Side-Chain Preferences of an Antibody Fv Modelled Against 4-Hydroxyphenylpyruvate Dioxygenase

The target is an alphaproteobacterial 4-hydroxyphenylpyruvate dioxygenase, possibly a single domain of it. Its site comprises an alanine-rich helix, the following loop and neighbouring segments. Every structure and outcome here is computed, and none rests on a binding measurement.

Target sequence: MMPVNAPLHHVGVIQPDEETALAMMATLGLSEAYRGYVPQFHALCIFTHAVSGSPVEFVIPDGGPLLKFNKGAGGLHHLAFEVPDLAAVAAAFEAQGLRMLEPEPVKGAGPFLCNFLTPAATRGVIVEYVQPLPADWKG

Starting Fv: VH: QVQLQQSGSEMARPGASVKLPCKASGDDLDNLIFHWVKQRHGHGPEWIGNIVPILNSVNYAEKFKNKVTLTVDRSSRTVYMHLSRLTSEDSAVYYCTRQNLPKKEHYWGQGTSLTVSS VL: DILMTQTPLSLPVSLGDQASISCRSSQNLSLDDGDAPLEWYLQRPGQSPKLLIYKVSKRFSGVPDRFSGSGSGTDFTLKISRVEAEDLGIYYCFQIFFMRGTFGGGTKLEIK

Here is the predicted structure of the unmutated complex.
């Protein structure tokens, strides 16, 4: 049984370049809330505003395995769920014979830490967990 | 201090359903994992499934997935195992266990003896 | 579900003997560099099972150092260096790979 009852934090969409991502945002009536580069993933990430519900994150890779997602065409990539304690979630998965992809949590494009489950654990669905960080967090 | 409380004995008729409680004292439920284990007299233990509150997840062994439902009531701090369509094969001791990951603690309840008889 | 096969089914010993119990899984249990979600339990007569070893080789709190676990992949071993009377009972291996647990069939450690 998949552990999906955590709040949906965002949906990630890969785009091949920034121009394509901005065009898709314009088409969907979305506006940029913030952006950040995540060196661990070799990607520029642009988060959009959400009036209600969860934002869309546009992921624009410039290296690494994300360049090859969907044969380079990009598209819908991952679901991210919000958890209060990513280390505790990782430990709970490990106690049940699972590991997360990154050995340590990764600082995301915004005020959160993140990690991913392996796709095998979720039958090919890419699942991310994020732990929000306080506004005064210094990384 | 009692870490897990289970009922001592339960009796039921074939075809009925039962709901076996396992009440946890202490600790944050989000630090706990609960397992259920069946053991028939003269047999080894069988893993039924678990419930992982922080993940809001429930997992079942294939043999039990259509027989058992696990739930947690956070307000009463009680995990329940629901057994349906009882037969004499369901007569067994049912243990619940709790594992506290940060404290590296592992406890077994005393077990509930279920007797299913006509 | 992953099948766990234990050998021997019965292991007669004298007190002070070394004992060795084997557990084999139907699938590779490795998560990374040899780490695996494999546990060993002892059930004494009239009691619930008690955890001895987790993650193949790590002794649970309060477990004497005469107990040691080893193995990888599909083959795992529990050793008792000097059997004491309190060690008699039935030993079970348990795996929980990919959120699905299975107990082995058990090995009875008993006096000759």
């Amino acid at each position: 049984m998949m552990p999906v009852n955590a709040p949906l934090h965002h949906v990630g969409v890969i785009q091949p370049d920034e121009e394509t991502a901005l065009a898709m945002m314009a088409t969907l009536g979305l506006s940029e809330a913030y952006r950040g580069y995540v060196p661990q993933f070799h990607a520029l990430c642009i988060f959009t505003h959400a009036v209600s519900g969860s934002p869309v994150e546009f992921v624009i890779p410039d290296g690494g395995p994300l360049l090859k997602f969907n044969k380079g065409a990009g598209g819908l990539h991952h679901l991210a769920f919000e958890v209060p304690d990513l280390a505790a979630v990782a430990a709970a998965f490990e106690a049940q014979g699972l590991r997360m992809l990154e050995p340590e949590p990764v600082k995301g494009a915004g005020p959160f830490l993140c990690n991913f489950l392996t796709p095998a654990a979720t039958r090919g669905v890419i699942v991310e967990y994020v732990q929000p960080l306080p506004a005064d967090w210094k990384g | 201090q009692v870490q897990l409380q289970q009922s001592g004995s339960e009796m039921a008729r074939p075809g009925a359903s039962v709901k076996l409680p396992c009440k946890a004292s202490g600790d944050d439920l989000d630090n706990l994992i609960f397992h259920w284990v069946k053991q028939r007299h003269g047999h080894g233990p069988e893993w039924i499934g678990n419930i992982v509150p922080i993940l809001n997840s429930v997992n079942y062994a294939e043999k039990f997935k259509n027989k058992v439902t696990l739930t947690v009531d956070r307000s009463s701090r009680t995990v329940y195992m629901h057994l349906s369509r009882l037969t004499s094969e369901d007569s067994a001791v049912y243990y619940c266990t709790r594992q506290n990951l940060p404290k590296k603690e592992h406890y077994w309840g005393q077990g509930t003896s279920l007797t299913v008889s006509s | 579900d992953i099948l766990m096969t234990q050998t021997p089914l019965s292991l007669p010993v004298s007190l002070g003997d070394q004992a060795s119990i084997s557990c084999r899984s139907s699938q590779n249990l490795s998560l990374d560099d040899g780490d695996a979600p494999l546990e060993w339990y002892l059930q004494r007569p009239g009691q619930s099972p008690k955890l001895l070893i987790y993650k193949v080789s790590k002794r649970f709190s309060g477990v004497p150092d005469r107990f040691s676990g080893s193995g990888s992949g599909t083959d795992f071993t529990l050793k008792i260096s000097r059997v004491e009377a309190e060690d008699l009972g039935i030993y079970y291996c348990f795996q929980i790979f990919f959120m699905r647990g299975t107990f082995g069939g058990g090995t009875k450690l008993e006096i000759k």

Numbering is sequential along each chain. Binder residues carry the prefix VH or VL, and unprefixed residues are the target's. Initially, VH CDR-H2 and CDR-H3 lie against the helix spanning A88 to Q96, while VL meets E94, the loop from G97 to R99, and A120 and A121. Each variant is compared with the parent sequence, the best design up to that point.

(1) As for VL P37I, the binder is predicted to end up binding better. The CDR-L1 proline rests on G97, whereas isoleucine only grazes E94, A95 and G97. Nearby, VL L31 gains contact with L98, and VL D35 loses both an unfavourable approach to E94 and a salt bridge to R99. The hydrogen bond from VH N59 to Q96 also disappears. The benefit may come from the loop resettling, since isoleucine itself contributes little contact. The edit is carried forward.

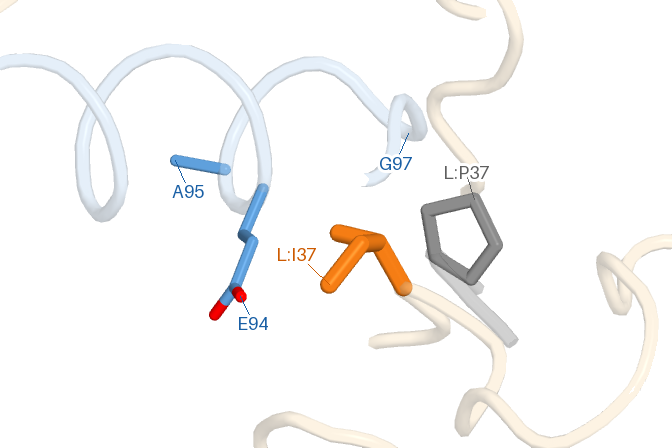
VL P37I beside target E94, A95 and G97, with the old side chain gray, the new one orange and target residues blue. These views use one predicted model apiece and draw its polar contacts as dashes; a bond that most other predictions lack is treated as absent in the text.

(2) The VH L55Q variant is expected to engage the target far less strongly than the parent sequence does. In CDR-H2, leucine covers the nonpolar patch formed by V89, A92 and F93. The variant cannot be placed reliably, so its contacts are unknown, but a polar amide is plausibly a poor cover for this surface. Leucine stays.

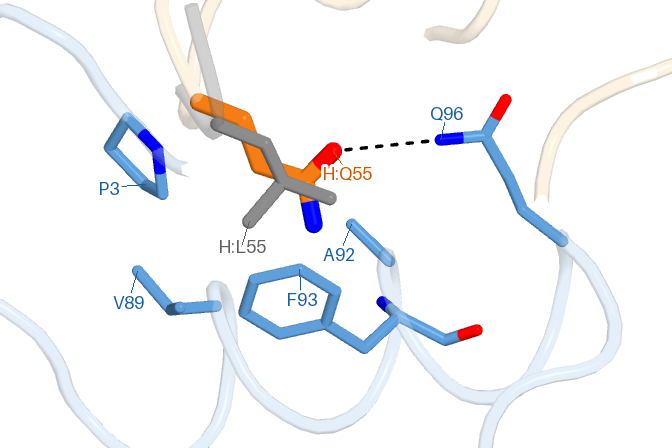
VH L55Q with target P3, V89, A92, F93 and Q96.

(3) Predicted binding after VL G34A, VL I96Y and VL F98T together is sharply reduced. In the parent, the CDR-L1 glycine skims R99. In CDR-L3, the isoleucine lies against Q96, and the phenylalanine covers L98, A120 and A121 while its backbone bonds to Q96. No dependable binding arrangement emerges for the variant. Losing the aromatic cover could be costly, but so could crowding at either other position, and the causes cannot be separated. None is kept.

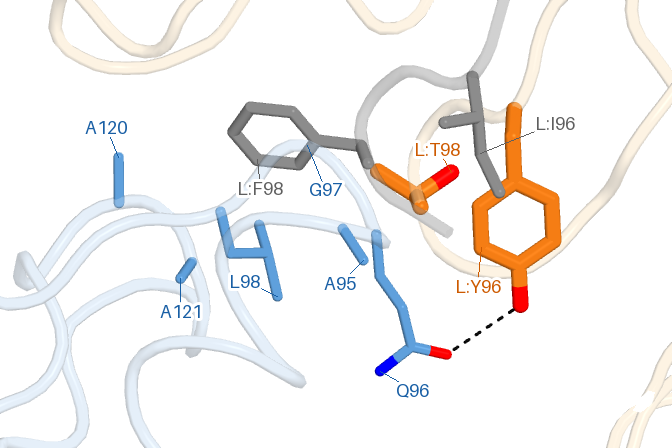
VL F98T and VL I96Y with target A95, Q96, G97, L98, A120 and A121.

(4) After VL F97Y, the binder is predicted to show a gain in affinity over the parent sequence. Either ring in this CDR-L3 position merely brushes Q96 and G97, so direct contacts do not explain the gain. The effect may be indirect: VL F98 adds a backbone hydrogen bond to G97, VL K55 forms a salt bridge with E94, and VL L31 shifts from L98 to G97. Tyrosine enters the parent sequence.

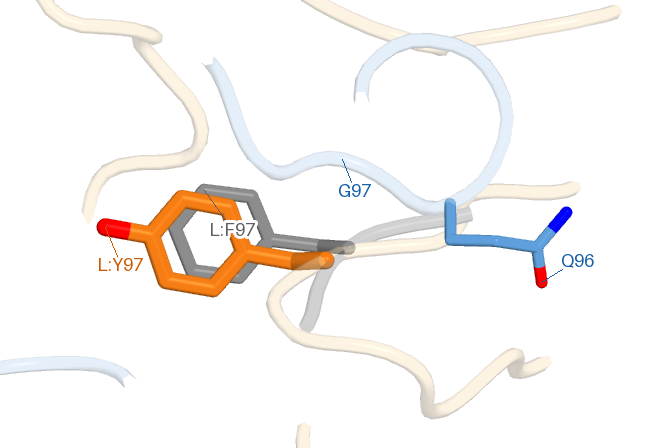
VL F97Y near target Q96 and G97.

(5) The modelled interaction between the target and the VH V52L variant suffers. Valine in CDR-H2 sits against Q96, and the longer leucine also reaches A92. Although other contacts appear, VH L55 loses its hold on A92 and VL F98 its backbone bond to Q96. The extra bulk seems to displace useful neighbours, and valine is retained.

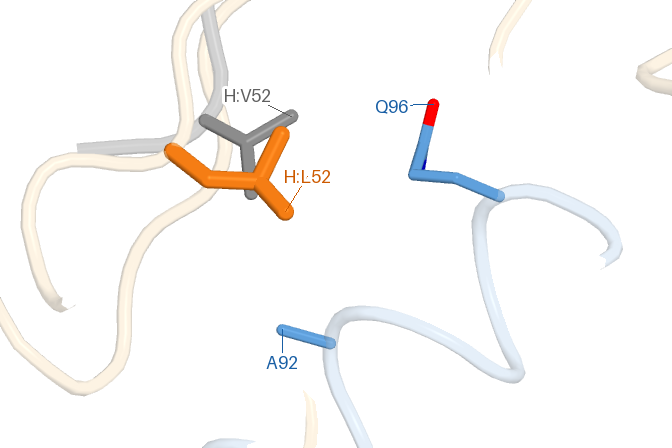
VH V52L against target A92 and Q96.

(6) Introducing VH L55E greatly decreases predicted affinity. As with glutamine, no credible placement is found to replace leucine's packing on V89, A92 and F93. Burying a carboxylate there would carry a steep desolvation cost, though the neutral amide's result suggests that lost hydrophobic character matters even without charge. The edit is discarded.

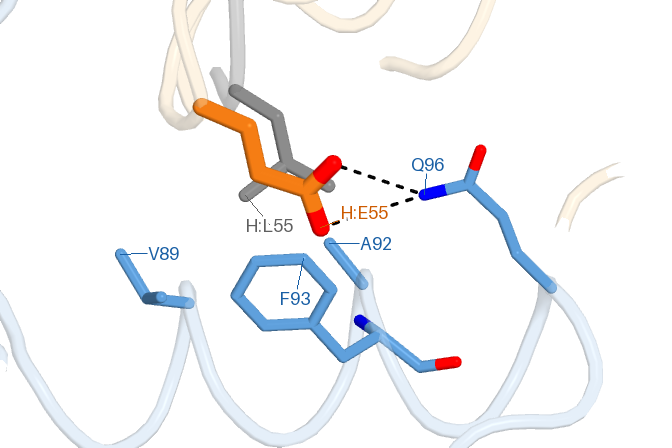
VH L55E with target V89, A92, F93 and Q96.

(7) As for VH I54V, the binder ends up binding worse in the model. Both side chains meet A88 and V89 from CDR-H2, so the contact partners offer no explanation. Valine is shorter by one carbon and may simply fill the space less snugly. Isoleucine remains.

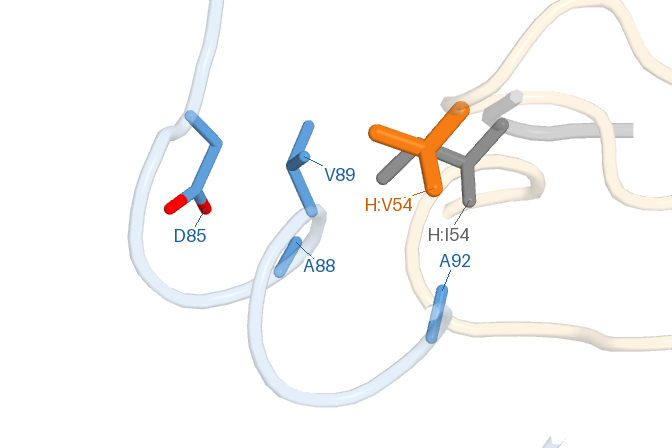
VH I54V beside target D85, A88, V89 and A92.

(8) The VL D33G variant is predicted to engage the target about as strongly as the parent sequence does. The CDR-L1 aspartate lies against R99 and forms a salt bridge with it; glycine scarcely reaches it, while VL D32 gains a backbone hydrogen bond there. Either that bond compensates or the ion pair is worth little in competition with water. The parent is unchanged.

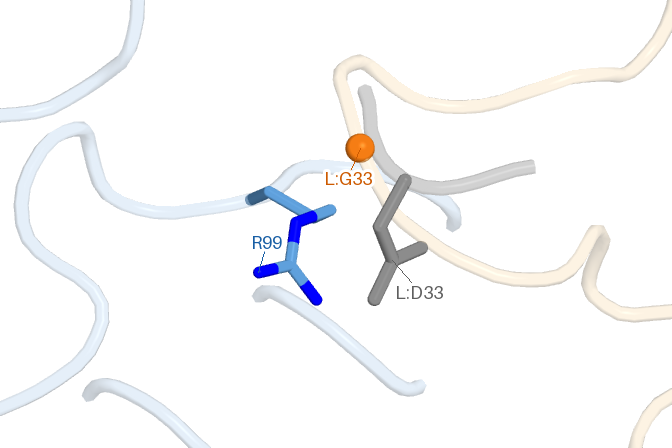
VL D33G next to target R99.

(9) Binding after VH N31Y, VH P102K and VL M99R together is predicted to improve. Neither original VH residue holds a steady contact. The new CDR-H1 tyrosine hydrogen-bonds to D85 and rests on D85 and A88, while the CDR-H3 lysine forms a salt bridge with D85. In CDR-L3, arginine keeps methionine's backbone bond to Q96 but not its packing, and VH L101 loses contact with A95. Supplying the acidic D85 with a donor and a positive charge is a plausible source of the gain, although no edit is tested alone. All three are adopted.

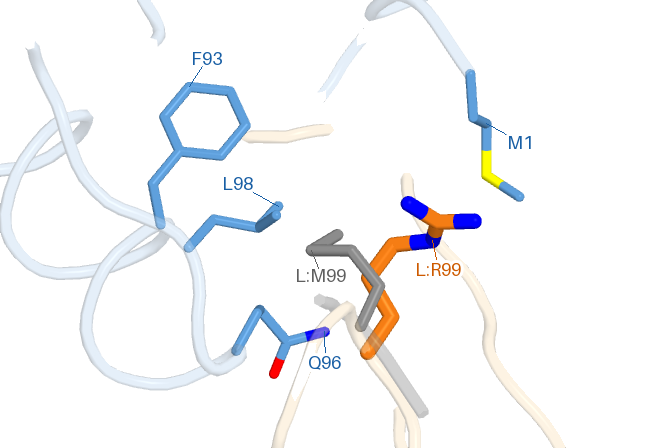
VL M99R with target M1, F93, Q96 and L98.

(10) After VH L55T, the binder is expected to show a loss in affinity relative to the parent sequence. Threonine still touches F93 but gives up leucine's contacts with V89 and A92. Its methyl group may preserve some nonpolar cover, which would fit a milder penalty than glutamine or glutamate incurs. Leucine is again retained.

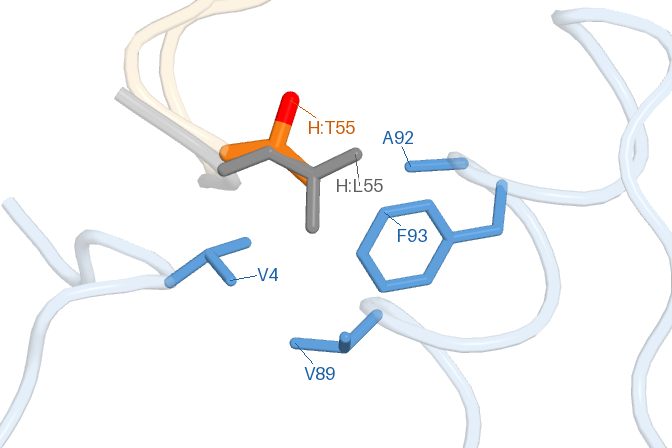
VH L55T with target V4, V89, A92 and F93.

(11) The computed interaction between the target and the VH L101Q variant suffers severely. The CDR-H3 leucine lies across A91 and A92, whereas glutamine reaches only A92, and VH Y31 stops packing against D85. Alanine methyl groups offer an amide no hydrogen-bonding partner, which probably underlies the loss. A new salt bridge from VL D33 to R99 does not offset it, and the edit is dropped.

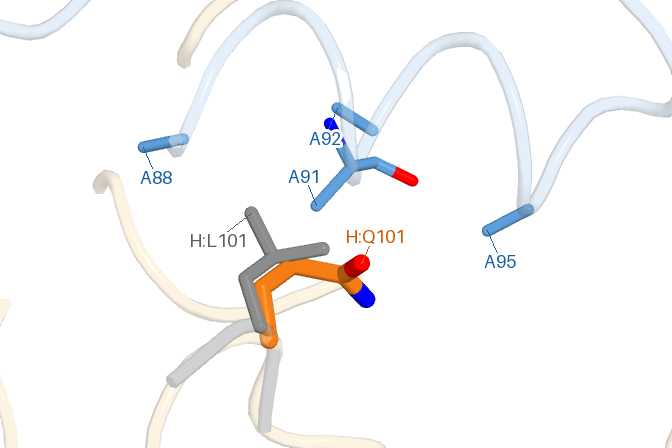
VH L101Q facing target A88, A91, A92 and A95.

(12) Introducing VH I33V, VH S57T and VH K102W decreases predicted affinity. The CDR-H1 isoleucine skirts A92, A95 and Q96, and valine skirts only A95. Neither serine nor threonine in CDR-H2 makes a steady contact. Tryptophan trades lysine's salt bridge with D85 for packing on A87, A88 and A91, while VH Y31 loses packing on D85 and VL I37 on E94. The weakened hold on D85 is a likely cause, but the edits are confounded. The parent sequence stands.

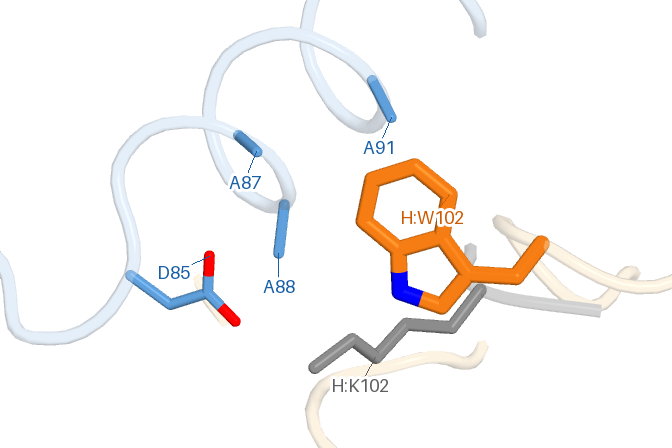
VH K102W with target D85, A87, A88 and A91.

(13) As for VH I33V alone, the binder is predicted to bind about as well as before. Valine settles against A95 in place of isoleucine's glancing contacts. VH N50 and VH S57 gain hydrogen bonds to the A95 backbone and Q96 respectively, while VL F98 loses its backbone bond to Q96. This apparent balance suggests that the preceding loss involves the other two edits. Valine is not adopted.

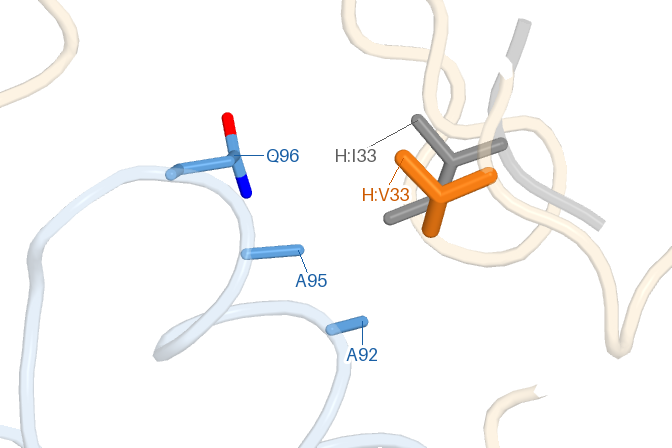
VH I33V near target A92, A95 and Q96.

(14) The variant combining VH Y31K, VH I54V and VL R99A is expected to engage the target far less strongly than the parent sequence does. Despite its complementary charge, lysine replaces none of tyrosine's contacts with D85 and A88. Valine still meets A88 and V89, and alanine keeps the backbone bond to Q96 while adding packing there. VH I54V is unfavourable alone in an earlier parent, and removing the tyrosine may compound that cost, though the shares are unresolved. All three are set aside.

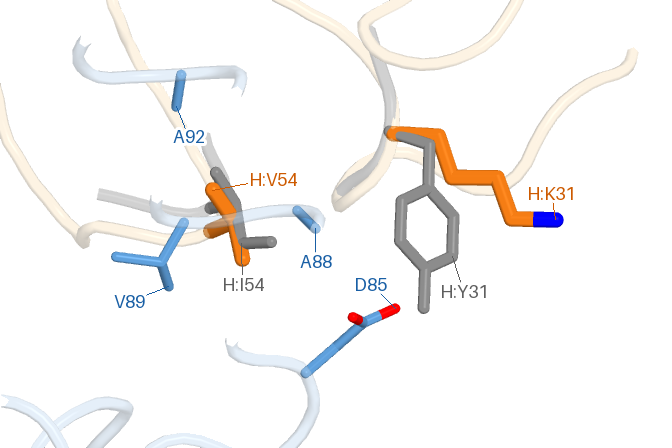
VH I54V and VH Y31K with target D85, A88, V89 and A92.

(15) Predicted binding after VL D32K is essentially unchanged. The CDR-L1 aspartate touches and hydrogen-bonds to T118; lysine instead lies along the target's R99 and L101, and VL D35 gains a salt bridge to R99. Tolerance of a charge reversal suggests that this loop has interchangeable ways of meeting the target. Aspartate stays.

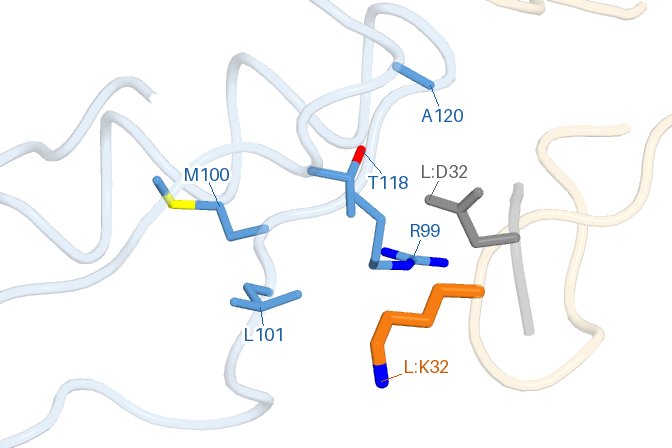
VL D32K with target R99, M100, L101, T118 and A120.

(16) After VH L101F, the binder shows a predicted loss in affinity. Phenylalanine keeps leucine's contacts with A91 and A92 and adds A88, but VH Y31 no longer packs on D85, nor VL I37 on E94. Taken with the glutamine result, this suggests that the position needs moderate size as well as nonpolar character. Leucine is kept.

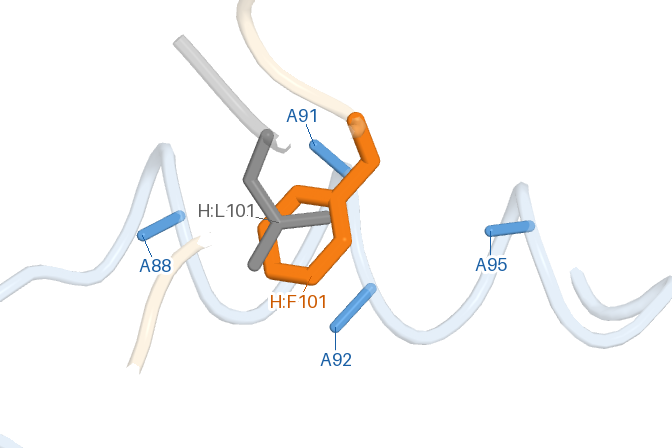
VH L101F against target A88, A91, A92 and A95.

(17) The interaction between the target and the VH N59M variant is predicted to suffer. The CDR-H2 asparagine only grazes Q96, whereas methionine presses against it. Several neighbours gain contacts, but VL F98 loses its backbone bond to Q96. That loss also accompanies the neutral VH I33V edit, so the contacts do not fully explain the decline. Asparagine remains.

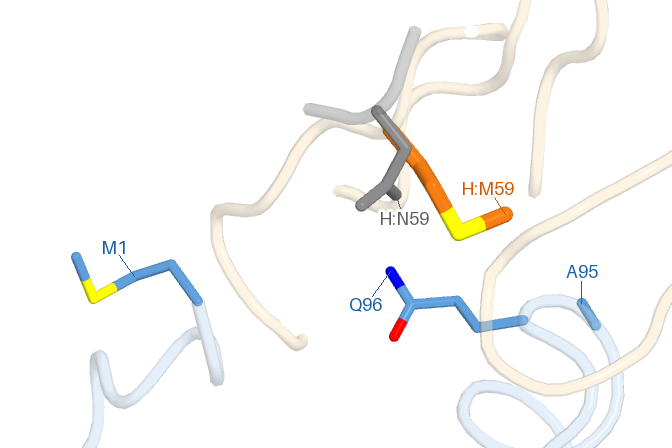
VH N59M with target M1, A95 and Q96.

The best design overall is variant 9, carrying VL P37I, VL F97Y, VH N31Y, VH P102K and VL M99R. It is predicted to bind far better than the starting Fv, with moderate confidence in the modelled interface.

Final Fv: VH: QVQLQQSGSEMARPGASVKLPCKASGDDLDYLIFHWVKQRHGHGPEWIGNIVPILNSVNYAEKFKNKVTLTVDRSSRTVYMHLSRLTSEDSAVYYCTRQNLKKKEHYWGQGTSLTVSS VL: DILMTQTPLSLPVSLGDQASISCRSSQNLSLDDGDAILEWYLQRPGQSPKLLIYKVSKRFSGVPDRFSGSGSGTDFTLKISRVEAEDLGIYYCFQIYFRRGTFGGGTKLEIK

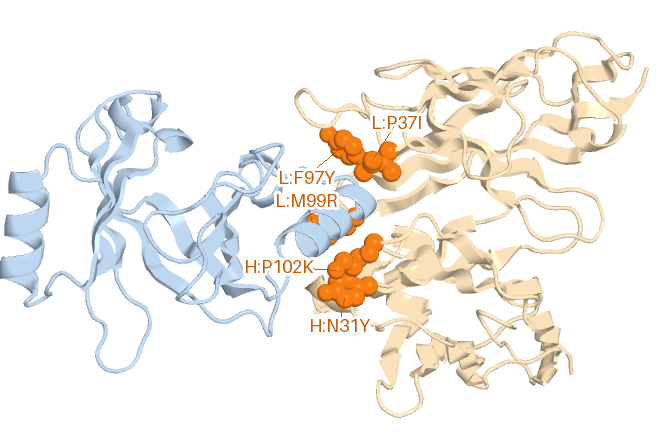
The whole final complex, with the target pale blue, the binder pale orange and side chains that differ from the start as orange spheres.

For this target, the predictions favour well-fitted aliphatic side chains along the helix: leucine at VH 55 over V89, A92 and F93, leucine at VH 101 over A91 and A92, and isoleucine at VH 54 over A88 and V89. They also support tyrosine at VH 31 and lysine at VH 102 near D85, although that evidence comes only from combined edits. Q96 is held by a hydrogen bond from VH N50, packing from VH V52 and VL I96, and the CDR-L3 backbone. Beside it, VL F98 covers L98, A120 and A121, and VL K55 pairs with E94. Isoleucine at VL 37 and tyrosine at VL 97 are preferred, perhaps for indirect reasons, while the charges at VL 32 and VL 33 appear individually negotiable. The predictions disfavour polar side chains at VH 55 and VH 101, shortening at VH 54, and added bulk at VH 52, VH 59 or VH 101, even where it creates new contacts.